User: The target is an (S)-ureidoglycine aminohydrolase cupin domain-containing protein: MKIRKEDIPVKMEAPGTIMRSMGGYGGMAVAFNELPAGTDMGPLLQGLKNDSCHCPHWGYVVEGEMVLKYDDGTTERYTTGDVFYLPPGHTGTIEKDTKLIDFSPEKEFKEVMDHIANKLAQLSGETAKA

The starting design is this minibinder: GKSKEELFRMYQLGLLMNKRYRKSKLYEEGIKEMKEAYKSYDDKDKDFEEKLKKIMEKIRKGN

How does it sit?

Reply: The binder's first helix lies across target strand residues M12 to A14, the adjoining P15, and a target helix bearing L120, L123 and T127. Binder residues M17 to R22 follow the target loop from A37 to D40. All structures and outcomes here come from computation, not from experiment.

User: What does the substitution N18L do?

Reply: The candidate is predicted to bind more weakly than the starting design, our reference. Binder N18, in a loop, hydrogen-bonds to the backbone of target A37 and touches G38. With leucine no reliable placement emerges; a greasy side chain may suit this backbone-lined spot poorly.

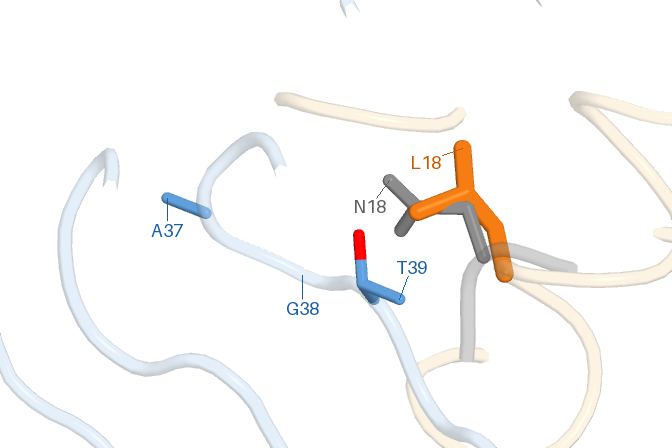
N18L near target A37, G38 and T39, with the old side chain gray, the new one orange and target residues blue. Each close-up shows one of several predicted models, with close polar atoms joined by dashes; the text follows the consensus of the predictions, so the two can differ.

User: And M10L?

Reply: The predicted effect is negative. Binder M10 rests against target E13 from the first helix. The leucine version cannot be placed with confidence, so it is only a guess that branching fits worse than a flexible chain.

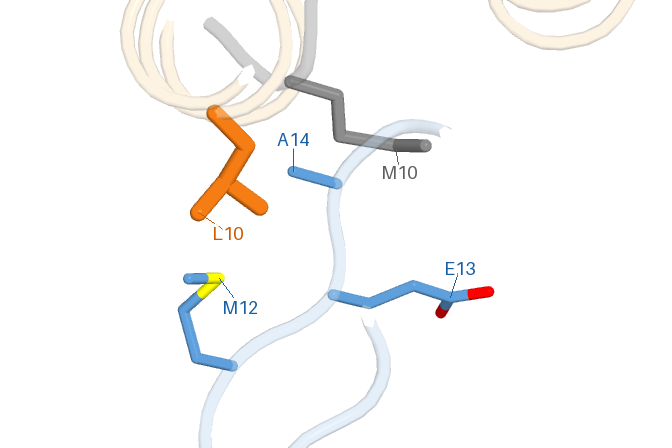
M10L with target M12, E13 and A14.

User: What about I31L?

Reply: It is predicted to be harmless, leaving the reference unchanged. Neither side chain makes lasting contact with the target from this third-helix position.

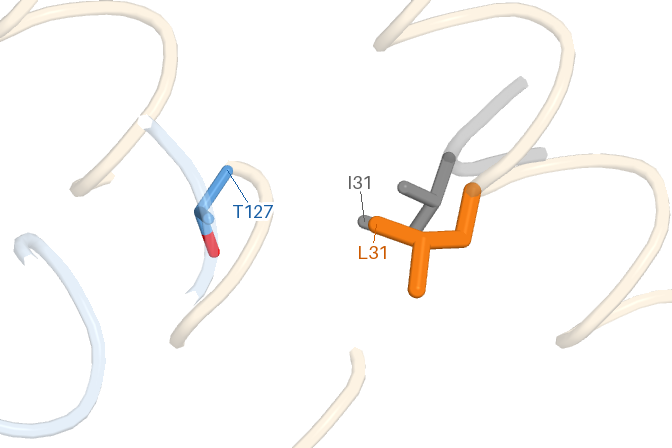
I31L with target T127.

User: How does M17H fare?

Reply: It is predicted to be harmful. Binder M17 ends the first helix, nestling against target M12 and L44 while its backbone hydrogen-bonds to that of D40. Histidine leaves the binding arrangement uncertain, perhaps because a polar ring replaces a pliable hydrophobic chain.

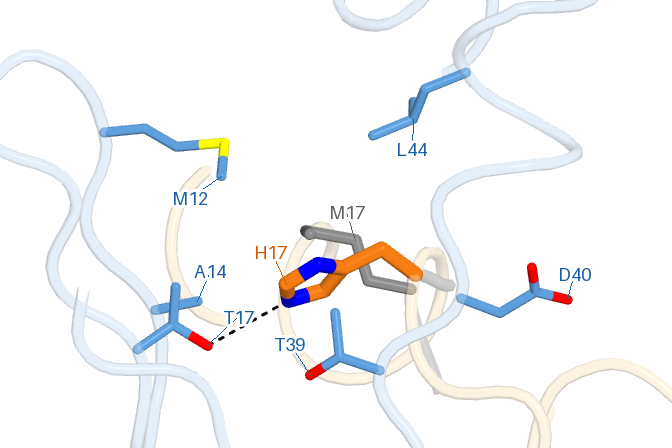
M17H with target M12, A14, T17, T39, D40 and L44.

User: What happens with K35E?

Reply: The predicted effect is neutral, so the reference stays. Binder K35, in the third helix, touches target T127 and hydrogen-bonds to its backbone. Glutamate gives up both, and binder Q12 also loses T127, while binder R20 gains a hydrogen bond to the target E95 backbone. The lysine's bond seems dispensable or compensated.

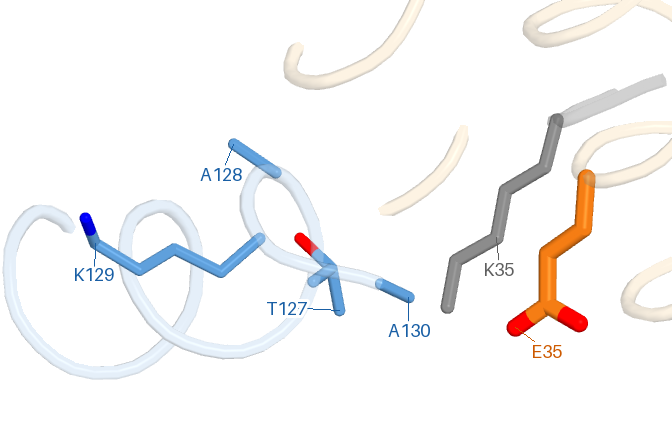
K35E with target T127, A128, K129 and A130.

User: And N18E?

Reply: Predicted binding is about the same, and asparagine stays. Glutamate loses the hydrogen bond to target A37 and only grazes G38, while binder L13, L16 and M17 pick up contacts. Taken with leucine, this suggests that polarity matters more here than that particular bond.

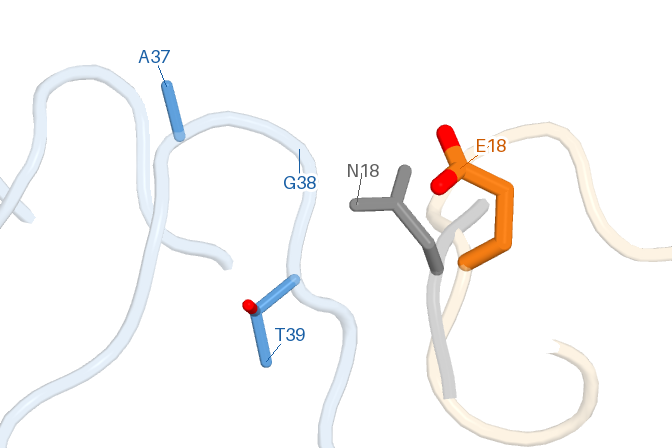
N18E with target A37, G38 and T39.

User: What does K2R do?

Reply: It is predicted to be harmless, with no gain to carry forward. Either positive side chain forms a salt bridge from the binder's N-terminal loop to target E13.

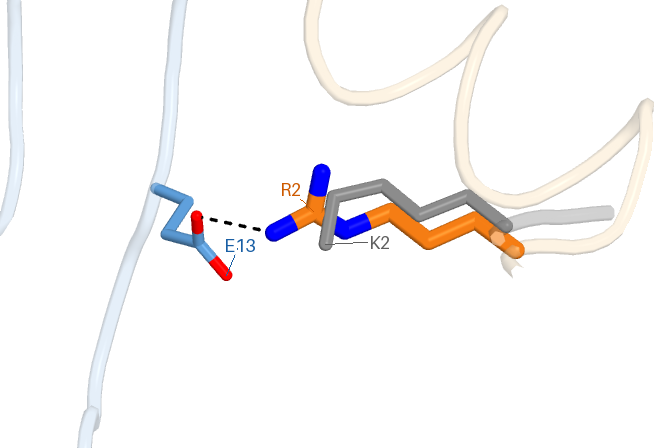
K2R with target E13.

User: What about G14A?

Reply: This candidate is predicted to bind more tightly and becomes the reference. The binder's glycine only brushes target A14 and P15, whereas alanine sits against P15. Its methyl probably fills a small gap, and may also steady the first helix.

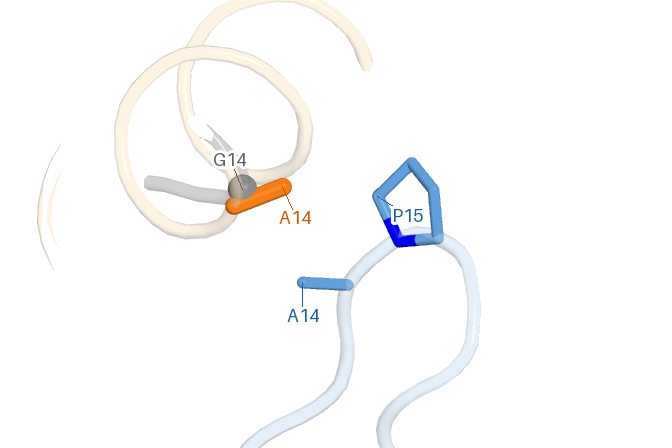
G14A with target A14 and P15.

User: And Q12Y?

Reply: The predicted effect is positive, making G14A/Q12Y the reference. Binder Q12 hardly reaches target T127, but tyrosine lies along L123, S124 and T127. Binder F8 also gains target A128, and binder R9 gains L120. The broad ring plausibly covers the target helix better.

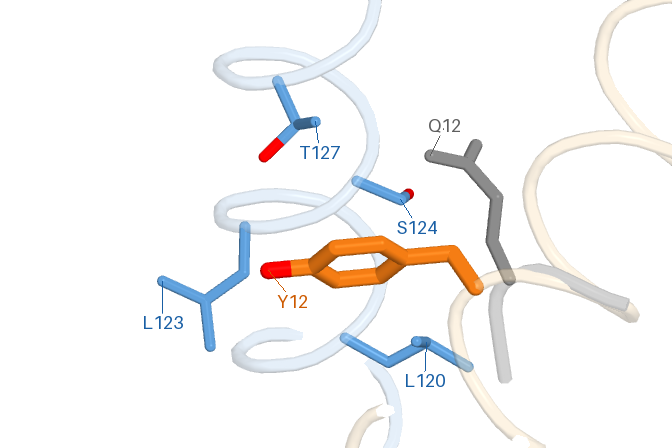
Q12Y with target L120, L123, S124 and T127.

User: How does R22A fare?

Reply: It is predicted to bind far more weakly. From the second helix, binder R22 forms a salt bridge with target D40 and leans on P43. Alanine keeps neither, so the lost charge and reach are the likely cause.

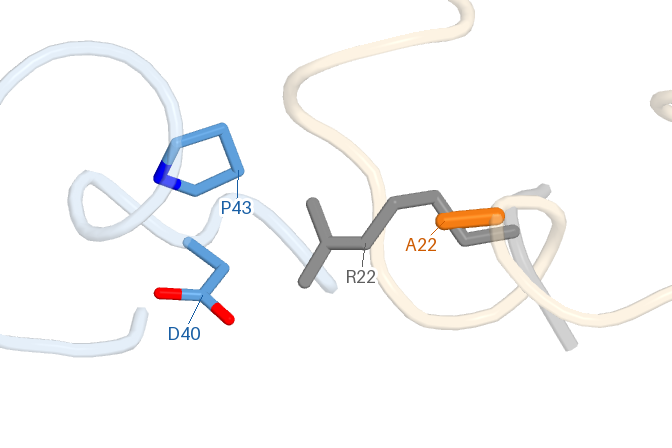
R22A with target D40 and P43.

User: What happens with A14H in the binder?

Reply: The predicted effect is strongly negative. Histidine still meets target P15, as alanine does, and adds a hydrogen bond to its backbone, but binder M56 loses contact with that proline. The space seems to fit a methyl better than a ring.

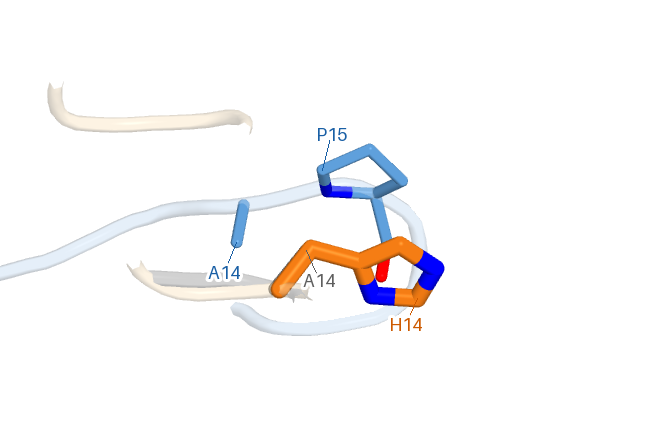
A14H with target A14 and P15.

User: And Y38F?

Reply: Predicted binding is essentially unchanged, and tyrosine stays. Both rings rest on target A128 from the third helix, suggesting that the hydroxyl adds little.

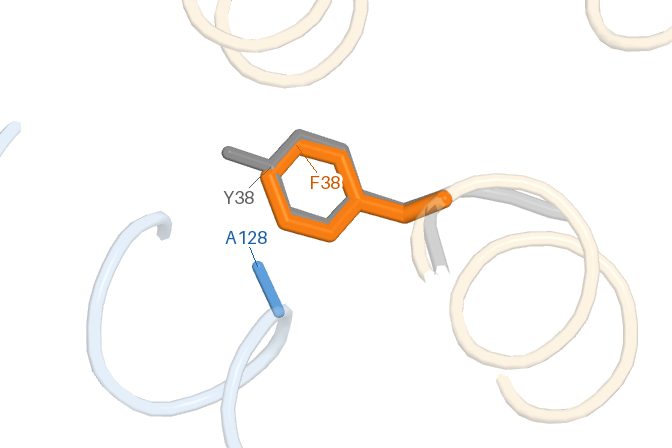
Y38F with target A128.

User: What does K35E do in the current reference?

Reply: Again the predicted effect is neutral, and it is not kept. Here lysine and glutamate both touch target T127, so the sign of the charge appears unimportant.

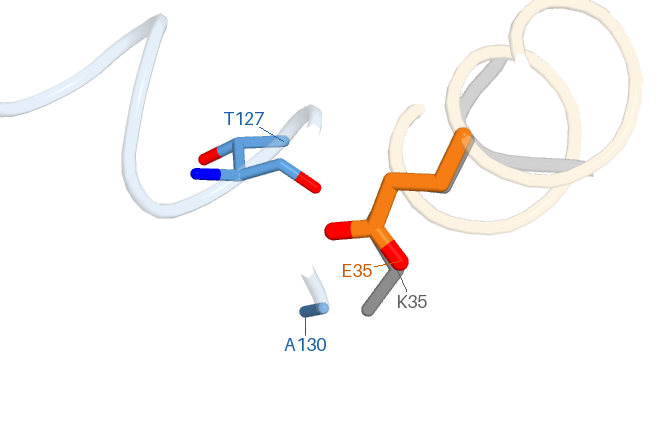
K35E with target T127 and A130.

User: What about L13D?

Reply: It is predicted to be very harmful. Binder L13, in the first helix, sits among target M12, A14 and L120. Aspartate keeps M12 and L120 and hydrogen-bonds to S124, but loses A14, and the salt bridge from binder K2 to target E13 disappears. Putting a charge among these hydrophobic residues probably costs more than the new bond returns.

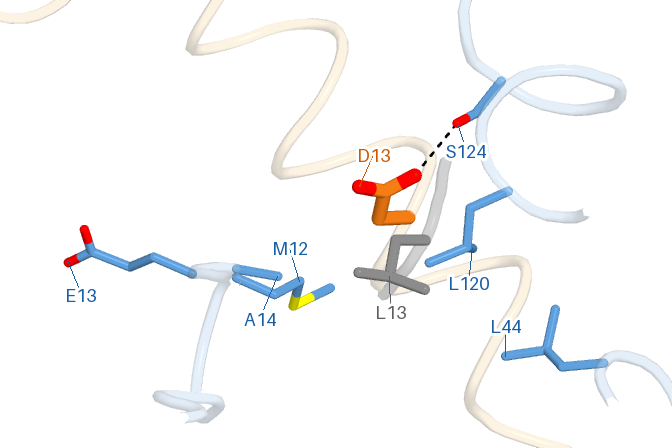
L13D with target M12, E13, A14, L44, L120 and S124.

User: And K35A?

Reply: It is predicted to be helpful, and G14A/Q12Y/K35A becomes the reference. Where lysine presses on target T127, alanine only skims T127 and A128, yet binder Y12 gains target L120 and binder K39 gains K129. Since glutamate brings no benefit, a smaller side chain may be what lets the neighbors settle closer.

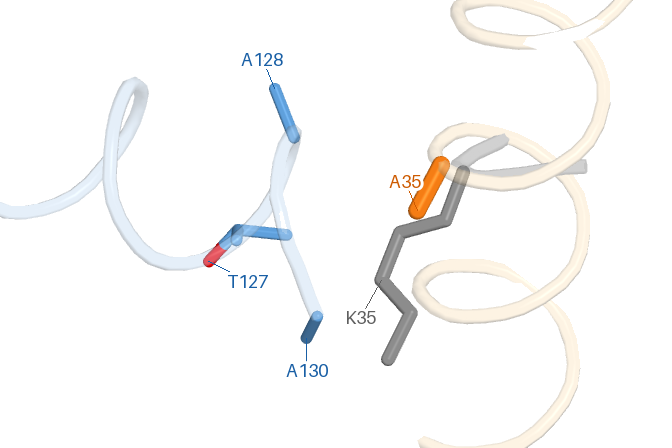
K35A with target T127, A128 and A130.

User: How does F8N fare?

Reply: The candidate is predicted to bind much more weakly. Binder F8, in the first helix, covers target S124, T127 and A128, while asparagine makes only glancing contact with S124 and A128. The newly gained contacts of binder Y12 and K39 vanish too, suggesting that the ring supports this whole patch.

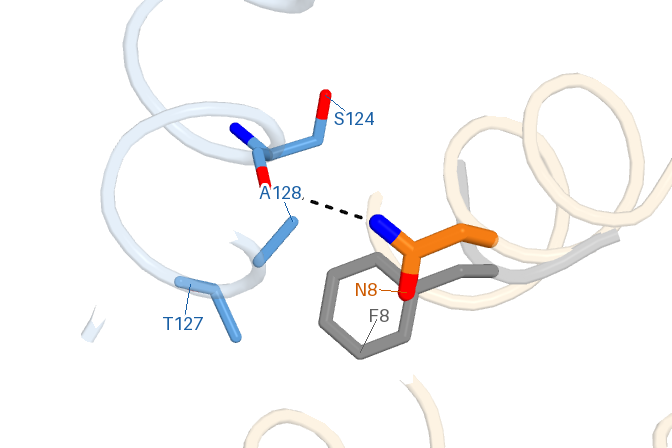
F8N with target S124, T127 and A128.

User: What about M17Y?

Reply: The predicted effect is negative. In this reference, binder M17 touches target T17 and M41. Tyrosine keeps M41 and the backbone hydrogen bond to D40, and trades T17 for T39, D40 and L44. These contacts do not explain the decline, though the histidine result also hints that rings fit poorly.

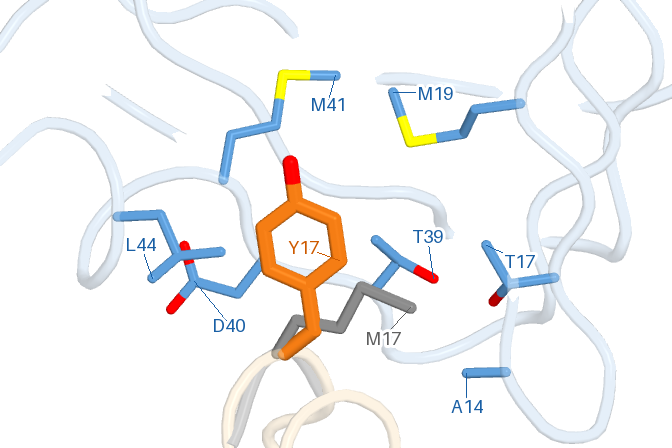
M17Y with target A14, T17, M19, T39, D40, M41 and L44.

User: Which design is best overall?

Reply: G14A/Q12Y/K35A, which has a confidently modelled interface and is predicted to bind far more tightly than the start: GKSKEELFRMYYLALLMNKRYRKSKLYEEGIKEMAEAYKSYDDKDKDFEEKLKKIMEKIRKGN

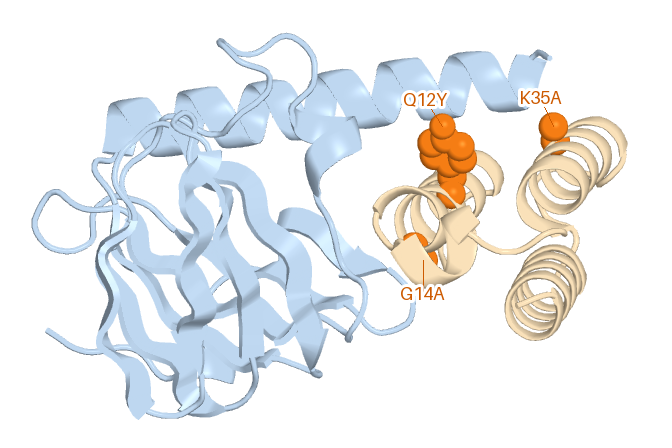
The whole final complex, with the target pale blue, the binder pale orange and side chains that differ from the start as orange spheres.

User: What does this target want from a binder?

Reply: The predictions favor a first helix with aromatic rings at binder positions 8 and 12, against the target helix from L120 to A128, and leucine at 13, between target M12 and L120. They favor alanine at binder 14, beside target P15, and at 35, near target T127, with methionine kept at binder 10 and 17. Along the target loop, they favor a polar residue at binder 18 and arginine at 22 to pair with target D40. Lysine or arginine serves at binder 2, and tyrosine or phenylalanine at 38.

On the binder, the predictions argue against a small polar residue at 8, an acid at 13, histidine at 14, rings at 17, leucine at 10 or 18, and trimming 22 to alanine. An added hydrogen bond does not appear to make up for a poor fit.